The target is levanase from Arthrobacter.

Target sequence: MIDPTALTRTVAYTELDVDGIRSVAGGGAVQLIEITFVPGSADEFGLVIRGNGNEGTRIGIRPGDGRLLVDRTVSGNTAFHGAFSSIDTAPLRAMDGAYRLRIFVDHCSVEIFAQDGEVTLTELIFPDPSGTGVSLYTTGGTAKVASLRLTTLA

Starting minibinder sequence: QIYLYDKKYKSIEELLKDKKLLEEVPVKYPRKNKNTDKWEIILLFYFEKNGKIIVKRFPQAIIVDKNGKFDFDFVRKAMKQVFKYYQ

The two are predicted to dock like this:
Amino acid sequence: MIDPTALTRTVAYTELDVDGIRSVAGGGAVQLIEITFVPGSADEFGLVIRGNGNEGTRIGIRPGDGRLLVDRTVSGNTAFHGAFSSIDTAPLRAMDGAYRLRIFVDHCSVEIFAQDGEVTLTELIFPDPSGTGVSLYTTGGTAKVASLRLTTLA
Amino acid sequence: QIYLYDKKYKSIEELLKDKKLLEEVPVKYPRKNKNTDKWEIILLFYFEKNGKIIVKRFPQAIIVDKNGKFDFDFVRKAMKQVFKYYQ
């Protein structure tokens, strides 16, 4: 849900190097994240949204496997039904050497449009309200973020 | 006022008691996501608050049992969690 009358603020980055975990400014409960990754040596790279230090929803890309993943196993309240805690995946390939994601975060949902909408994933999440943080990450190496734009909508 | 598709409810408790509707939604509005090869439901809620109608869209991948039937207990419990954010 996006309220068009809400005050918005935007934070932008270019050419970030990521090796491990890197917190970024911006975020919120309702937000739009636009990010372009250029692979490096990492086995996996991506972001954690709705983070509060203990919980978050992981959105990752594994270029070697050709997969996009959403890991909600530590995304908040996951215990209300035994089938909710999951890692969901979809095929994803680089386009012109890059991965472009548009991520719409609402209070209890996330929608991911990868490669200009060629790949989509939509997930319910039930995060703690304090979870407003966004971090970038890599595993097993490095990646570059060619561009990142975070628009906080509420 | 809470709407789920074309049905109107006074409260979340009334909506959750309408088991027939909850069993019919996956059959009536099923979608297969071409990327994940999973069946999804898109739950469309309308909330009336202070004279305004606010529309919420909540897609959710459907879990089927070994017989190919939708897990209505999952859907019902997930909807209960969603409504905690909008009360």
């Amino acid at each position: 849900m996006i309220d068009p009358t809400a005050l918005t603020r935007t934070v932008a980055y270019t050419e970030l190097d990521v090796d491990g975990i890197r917190s970024v400014a911006g975020g919120g409960a309702v937000q739009l994240i636009e990010i372009t990754f250029v692979p490096g040596s990492a086995d996996e790279f991506g972001l954690v949204i709705r983070g509060n230090g203990n919980e978050g929803t992981r959105i990752g890309i594994r270029p070697g496997d050709g997969r996009l993943l959403v890991d909600r196993t530590v995304s908040g309240n996951t215990a209300f039904h035994g089938a909710f805690s999951s890692i969901d995946t979809a095929p994803l390939r680089a386009m012109d050497g890059a991965y472009r994601l548009r991520i719409f975060v609402d209070h209890c949902s996330v929608e991911i449009f990868a490669q200009d909408g060629e790949v989509t994933l939509t997930e319910l999440i039930f995060p703690d309200p304090s979870g407003t943080g966004v971090s970038l990450y890599t595993t097993g190496g490095t990646a570059k973020v060619a561009s990142l734009r975070l628009t906080t909508l509420a | 006022q809470i709407y789920l598709y074309d049905k109107k409810y006074k409260s979340i408790e009334e909506l959750l008691k309408d088991k027939k509707l909850l069993e019919e939604v996956p059959v009536k509005y099923p979608r297969k996501n071409k990327n994940t090869d999973k069946w999804e439901i898109i739950l469309l809620f309308y909330f009336e608050k202070n004279g305004k109608i606010i529309v919420k869209r909540f897609p959710q991948a459907i879990i089927v049992d070994k017989n190919g039937k939708f897990d209505f207990d999952f859907v019902r419990k997930a909807m209960k969690q969603v409504f905690k954010y909008y009360q």

Every verdict on binding here, like every structure, is computed rather than measured.

What does N33Q do to the starting design?

The binder's Asn33 lies in strand 3 and has no assignable contacts, because the starting design cannot be placed reliably on the target. The mutation is computed to be unfavorable. Placement stays uncertain with the longer amide, so contacts offer no explanation.

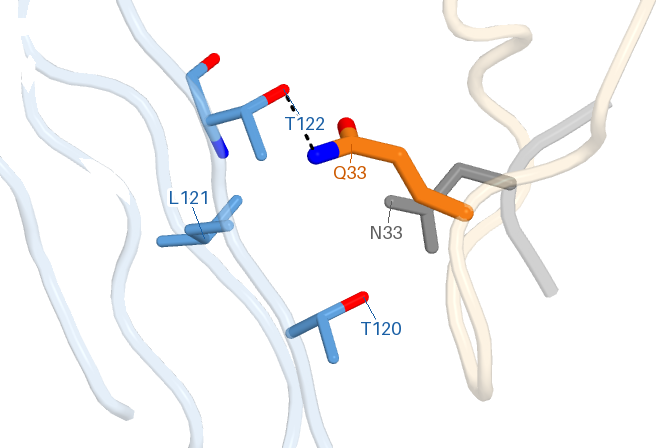
N33Q is shown with the old side chain in gray, the new one in orange, and target residues Thr120, Leu121 and Thr122 in blue. Each close-up shows one of several predicted models, with close polar atoms joined by dashes; only those that persist from model to model count as bonds in the text.

How does the starting design respond to D73S?

This removes a negative charge from binder helix 3, where Asp73 has no known partner. It is predicted to weaken binding. Again there is no dependable complex to interpret, and the starting sequence remains the working design.

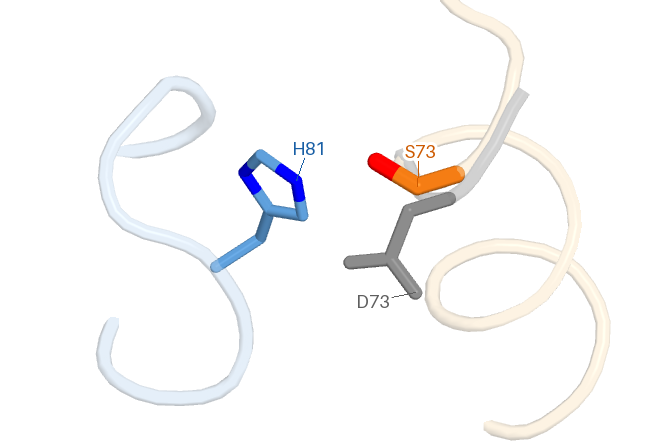
D73S appears with the target's His81.

What happens when P59V/K77A is tried?

The binder's Pro59 sits in strand 5 and its Lys77 in helix 3, neither with established contacts. Together the mutations are predicted to strengthen binding greatly, and this variant becomes the working design. The binder now has a defined position, with Val59 against the target's Thr122 and Ala77 against its Phe80 and His81. Valine suits a strand better than proline, and alanine may let the helix approach rings that a long, charged lysine would crowd. Neither mutation can be credited separately.

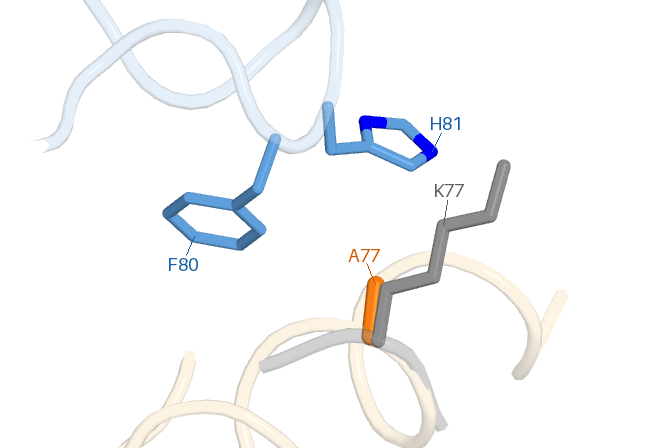
K77A is drawn with the target's Phe80 and His81.

What comes of changing two glutamines with Q60D/Q81N?

In binder strand 5, Gln60 rests on the target's Leu124. In helix 3, Gln81 hydrogen-bonds to the target's Asn77 and lies against its Phe80 and Phe126. The pair is computed to be highly unfavorable. Asp60 retains Leu124 and forms a salt bridge with the target's Arg72, while Asn81 keeps the aromatic contacts but loses the hydrogen bond. That loss may outweigh the new charge pairing, though this variant alone cannot apportion the effect.

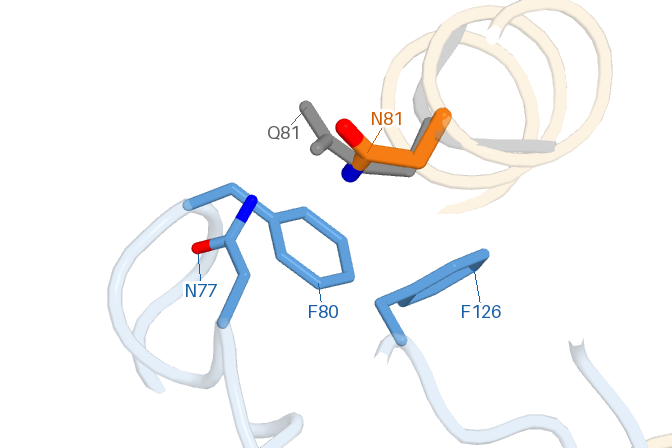
Q81N is shown alongside target residues Asn77, Phe80 and Phe126.

How does I54Y/Y86K compare with the working design?

The binder's Ile54, in strand 5, makes no lasting target contact, and its loop residue Tyr86 only grazes the target's Asp106, His107 and Cys108. Binding is predicted to weaken. Tyr54 finds no stable partner, Lys86 brushes the target's Pro129, and the binder's neighboring Tyr85 loses its hydrogen bond to the backbone of target Phe126. The lysine may unsettle that neighbor, but either mutation could be responsible.

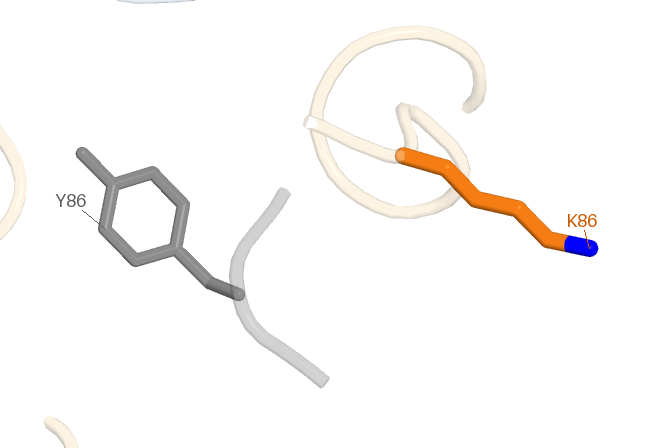
Y86K is shown with the old binder laid onto the new pose and no target residue near enough to draw.

What does Q81N do by itself?

It shortens the helix 3 side chain that reaches the target's Asn77 and lies against its Phe80 and Phe126. This mutation is predicted to weaken binding sharply. The binder's Asn81 still meets the rings, but the hydrogen bond is gone. Since both side chains end in an amide, reach is probably what matters, and this mutation could account for much of the result with Q60D/Q81N.

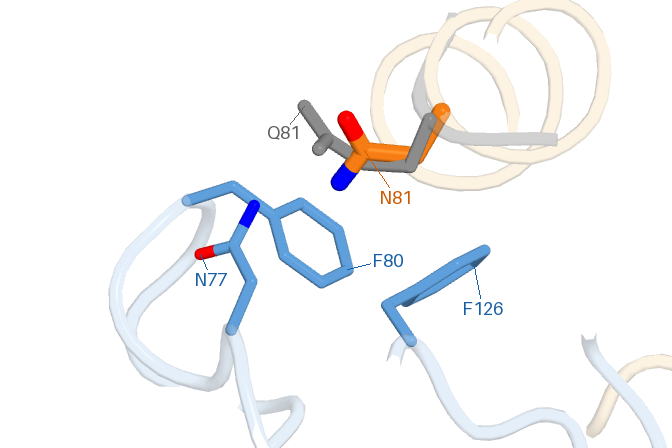
Q81N appears with the target's Asn77, Phe80 and Phe126.

Where does R57Q/Y85F lead?

The binder's Arg57, in strand 5, skims the target's Glu111. Its Tyr85, in helix 3, nestles against target residues His107, Cys108, Phe126 and Pro127 and hydrogen-bonds to the backbone of Phe126 and Pro127. The variant is computed to be unfavorable. Gln57 has no steady partner, and Phe85 keeps most of the packing but loses Pro127 and the backbone bonds. The missing hydroxyl is a plausible cause, although removing a positive charge near Glu111 may contribute.

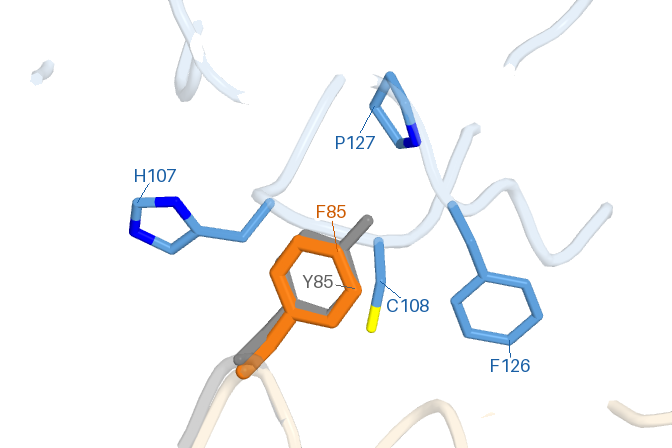
Y85F is drawn with target residues His107, Cys108, Phe126 and Pro127.

What is the effect of Y46K?

Tyr46 belongs to binder strand 4 and has no persistent contact with the target. Replacing it is computed to be favorable, so Y46K joins the working design. Lys46 has no such contact either, leaving the gain unexplained by the interface. An effect on the binder's own fold or surface charge is possible.

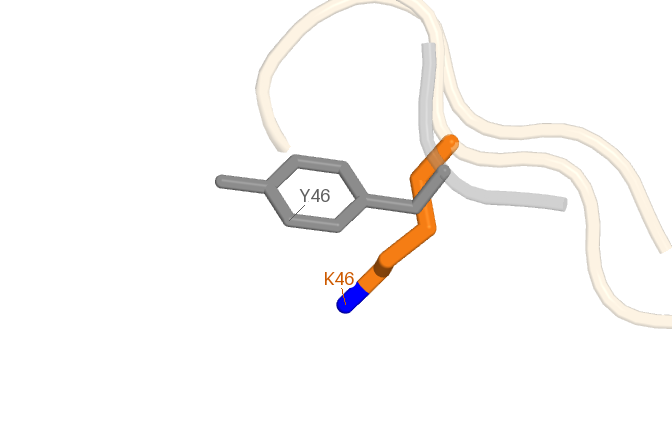
Y46K is shown with no target residue close enough to include.

How does V82N fare?

The binder's Val82 projects from helix 3 onto the target's Cys108, Leu124 and Phe126. A large weakening of binding is predicted. Asn82 holds on to Phe126 alone, and the binder's Phe58 also loses touch with Cys108. This patch is largely nonpolar, so an amide placed there probably gives up water without finding hydrogen bonds in return.

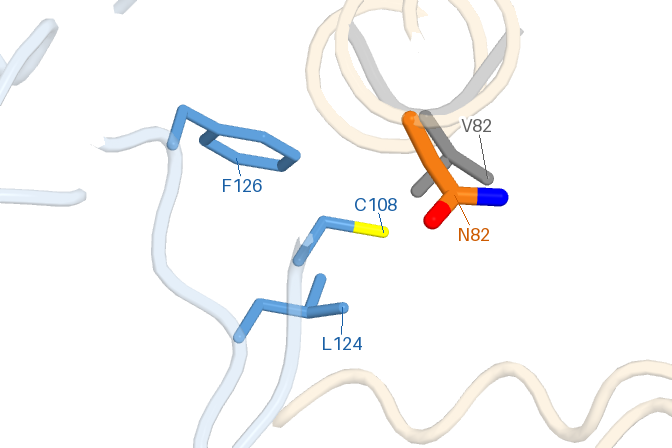
V82N appears with the target's Cys108, Leu124 and Phe126.

What about Y86S in the binder's terminal loop?

Tyr86 makes only glancing contact with the target's Asp106, His107 and Cys108. Exchanging it for serine is computed to be strongly unfavorable. Ser86 has no steady target contact, and packing is lost elsewhere, including binder Lys38 on target Asp88 and binder Phe74 on target Phe80. The large ring may help keep the binder seated, though its light contacts hardly explain so large an effect.

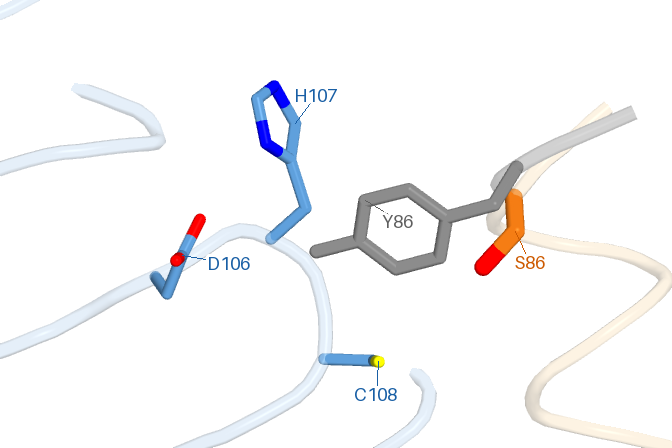
Y86S is shown with target residues Asp106, His107 and Cys108.

What follows from I54V/Y85H?

The binder's Ile54 still has no regular target partner, while its Tyr85 lies against the target's His107, Cys108 and Phe126 and hydrogen-bonds to the backbone of Pro127. This combination is predicted to weaken binding. Val54 remains unengaged, and His85 retains only His107 and Cys108. Histidine is probably too short to span the site as tyrosine does, but a contribution from I54V cannot be excluded.

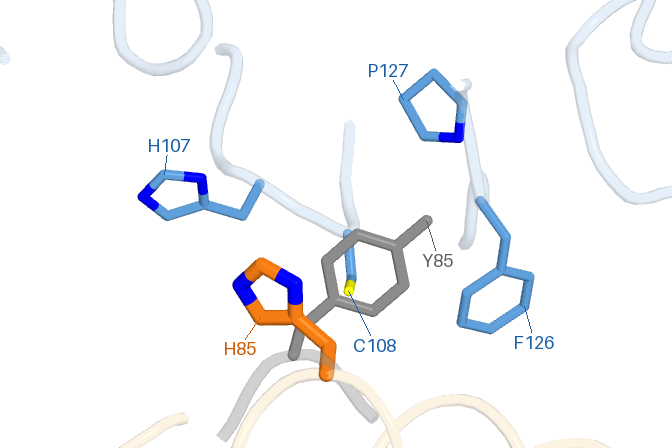
Y85H is drawn with the target's His107, Cys108, Phe126 and Pro127.

How does the working design respond to Q60N?

The mutation shortens the strand 5 glutamine that leans on the target's Leu124. It is computed to be unfavorable. The binder's Asn60 still meets Leu124, and its Ala78 gains contact with the target's Phe80, so the contacts give no clear reason for the decline.

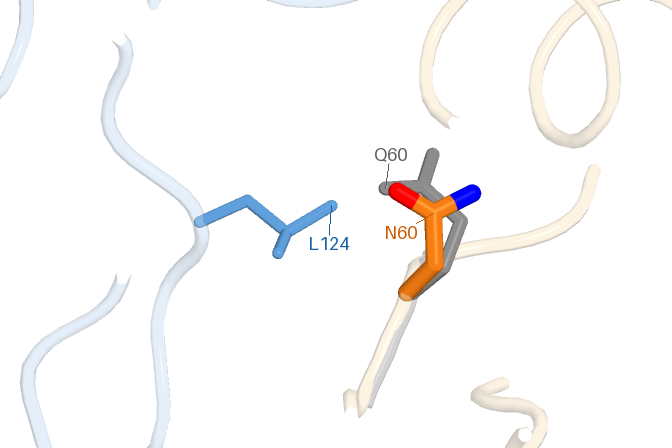
Q60N appears with the target's Leu124.

What does V82I change?

It adds a carbon to the binder's Val82, which sits against the target's Cys108, Leu124 and Phe126. The variant is predicted to strengthen binding and becomes the working design. Ile82 touches the same residues, presumably filling the space between them more snugly. Taken with V82N, this suggests that the patch prefers a nonpolar side chain and has room for a little more than valine.

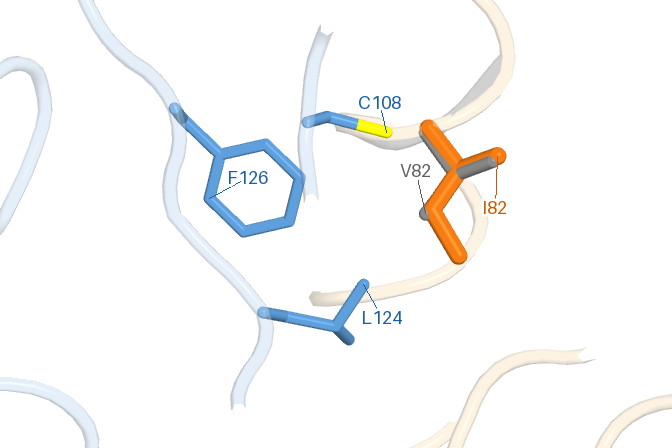
V82I is shown with target residues Cys108, Leu124 and Phe126.

What happens with Q60D alone?

This puts a negative charge in strand 5, where the binder's Gln60 contacts the target's Leu124. The mutation is computed to be unfavorable. Asp60 keeps that contact, hydrogen-bonds to the Leu124 backbone and forms a salt bridge with the target's Arg72. Other contacts rearrange, with binder Lys38 no longer resting on target Asp88, nor binder Phe74 on target Phe80. The new bonds may not repay those losses, and since Q60N also fell short, glutamine's length may matter.

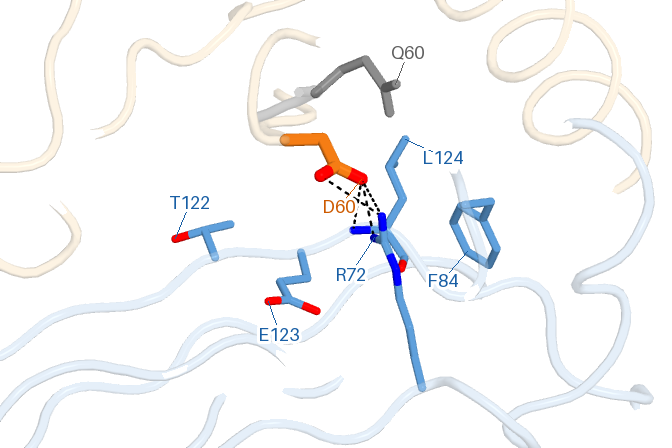
Q60D is drawn with the target's Arg72, Phe84, Thr122, Glu123 and Leu124.

How does A78L play out in helix 3?

The binder's Ala78 only just reaches the target's Phe80, Leu124 and Phe126. Leucine here is predicted to weaken binding. Leu78 presses against those residues and the target's Phe84, but the binder's Gln60 trades Leu124 for a hydrogen bond to target Arg72, and contacts farther away shift too. The added bulk may act as a wedge, improving local packing at the expense of the overall fit.

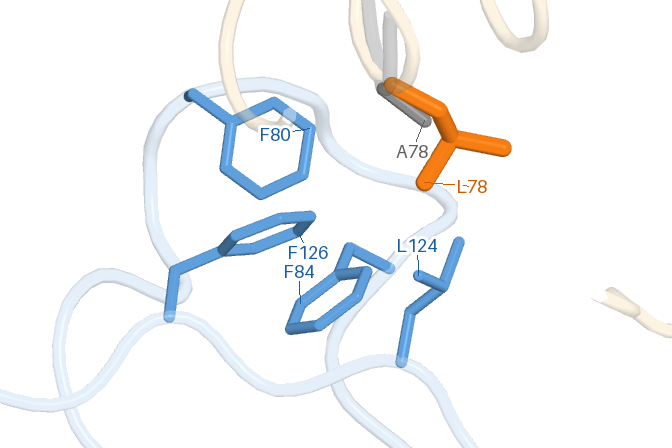
A78L appears with target residues Phe80, Phe84, Leu124 and Phe126.

What does A61P do in strand 5?

The binder's Ala61 has no sustained contact with the target. Its replacement is computed to be unfavorable. Pro61 lightly touches the target's Arg72, while the binder's Phe74 comes away from target Phe80. Proline restricts the backbone and lacks an amide hydrogen, so it may distort the strand.

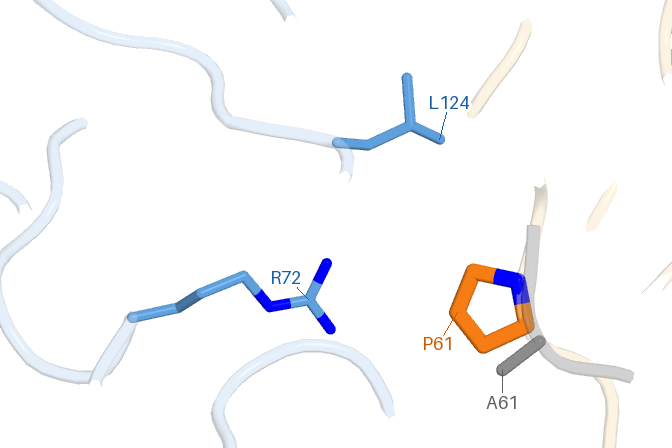
A61P is shown with the target's Arg72 and Leu124.

How does Y86L turn out?

Leucine replaces the binder's loop tyrosine that brushes the target's Asp106, His107 and Cys108. The prediction is that binding weakens. Leu86 makes no consistent target contact. Serine also did poorly here, as did the variant containing lysine, which suggests that tyrosine's reach or ring shape supplies something that hydrophobicity alone does not.

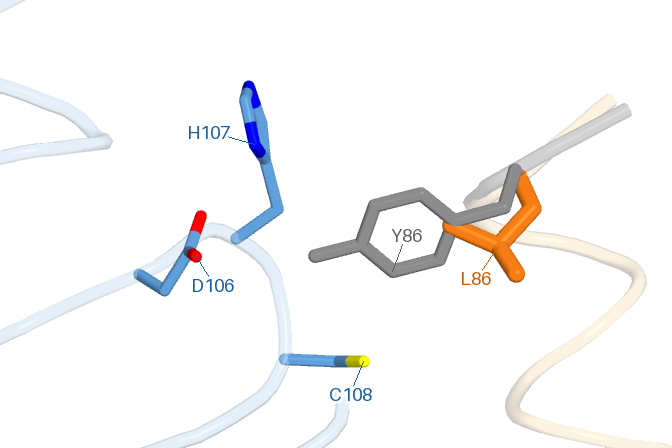
Y86L is drawn with target residues Asp106, His107 and Cys108.

Which design comes out best overall?

It is the working design carrying Y46K/P59V/K77A/V82I, which has a confidently modelled interface and is predicted to bind far more strongly than the start.

Final sequence: QIYLYDKKYKSIEELLKDKKLLEEVPVKYPRKNKNTDKWEIILLFKFEKNGKIIVKRFVQAIIVDKNGKFDFDFVRAAMKQIFKYYQ

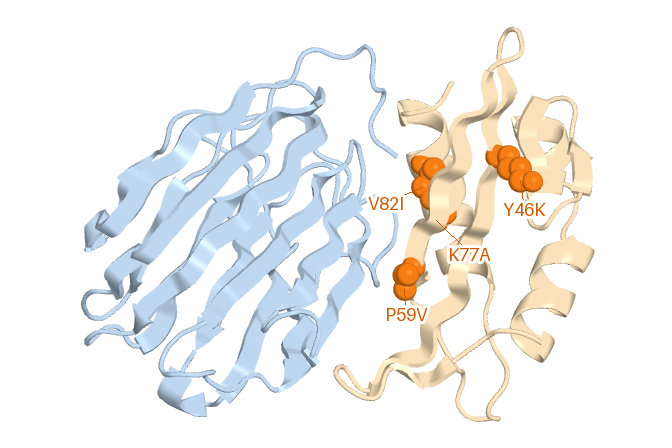
The whole final complex is shown with the target in pale blue, the binder in pale orange, and side chains that differ from the start as orange spheres.

What does this target want from a binder?

The predictions favor a helix and a strand fitted closely to the largely nonpolar surface around the target's Phe80, Cys108, Leu124 and Phe126. On binder helix 3, that means aromatic Phe74 and small Ala77 against target Phe80 and His81, a small residue at position 78, and nonpolar isoleucine at 82. Polar groups need enough reach: binder Gln81 to target Asn77, and binder Tyr85 to the target backbone at Phe126 and Pro127.

On binder strand 5, the favored design sets Phe58 against target Cys108, Ser109 and Leu124, Val59 against Thr122, and the long, neutral Gln60 against Leu124. The binder's Lys38 and Lys56 form salt bridges with target Asp88 and Asp106, respectively, and its Asn35 rests on target Ala90 and Pro91. Binder Tyr86 and Lys46 are also preferred despite little or no direct contact.

In the binder, the predictions argue against shortening Gln60 or Gln81, making position 82 polar, adding bulk at 78, replacing Tyr86 or probably Tyr85, and placing proline in strand 5. They favor preserving the overall fit above adding a salt bridge or extra packing that disturbs it.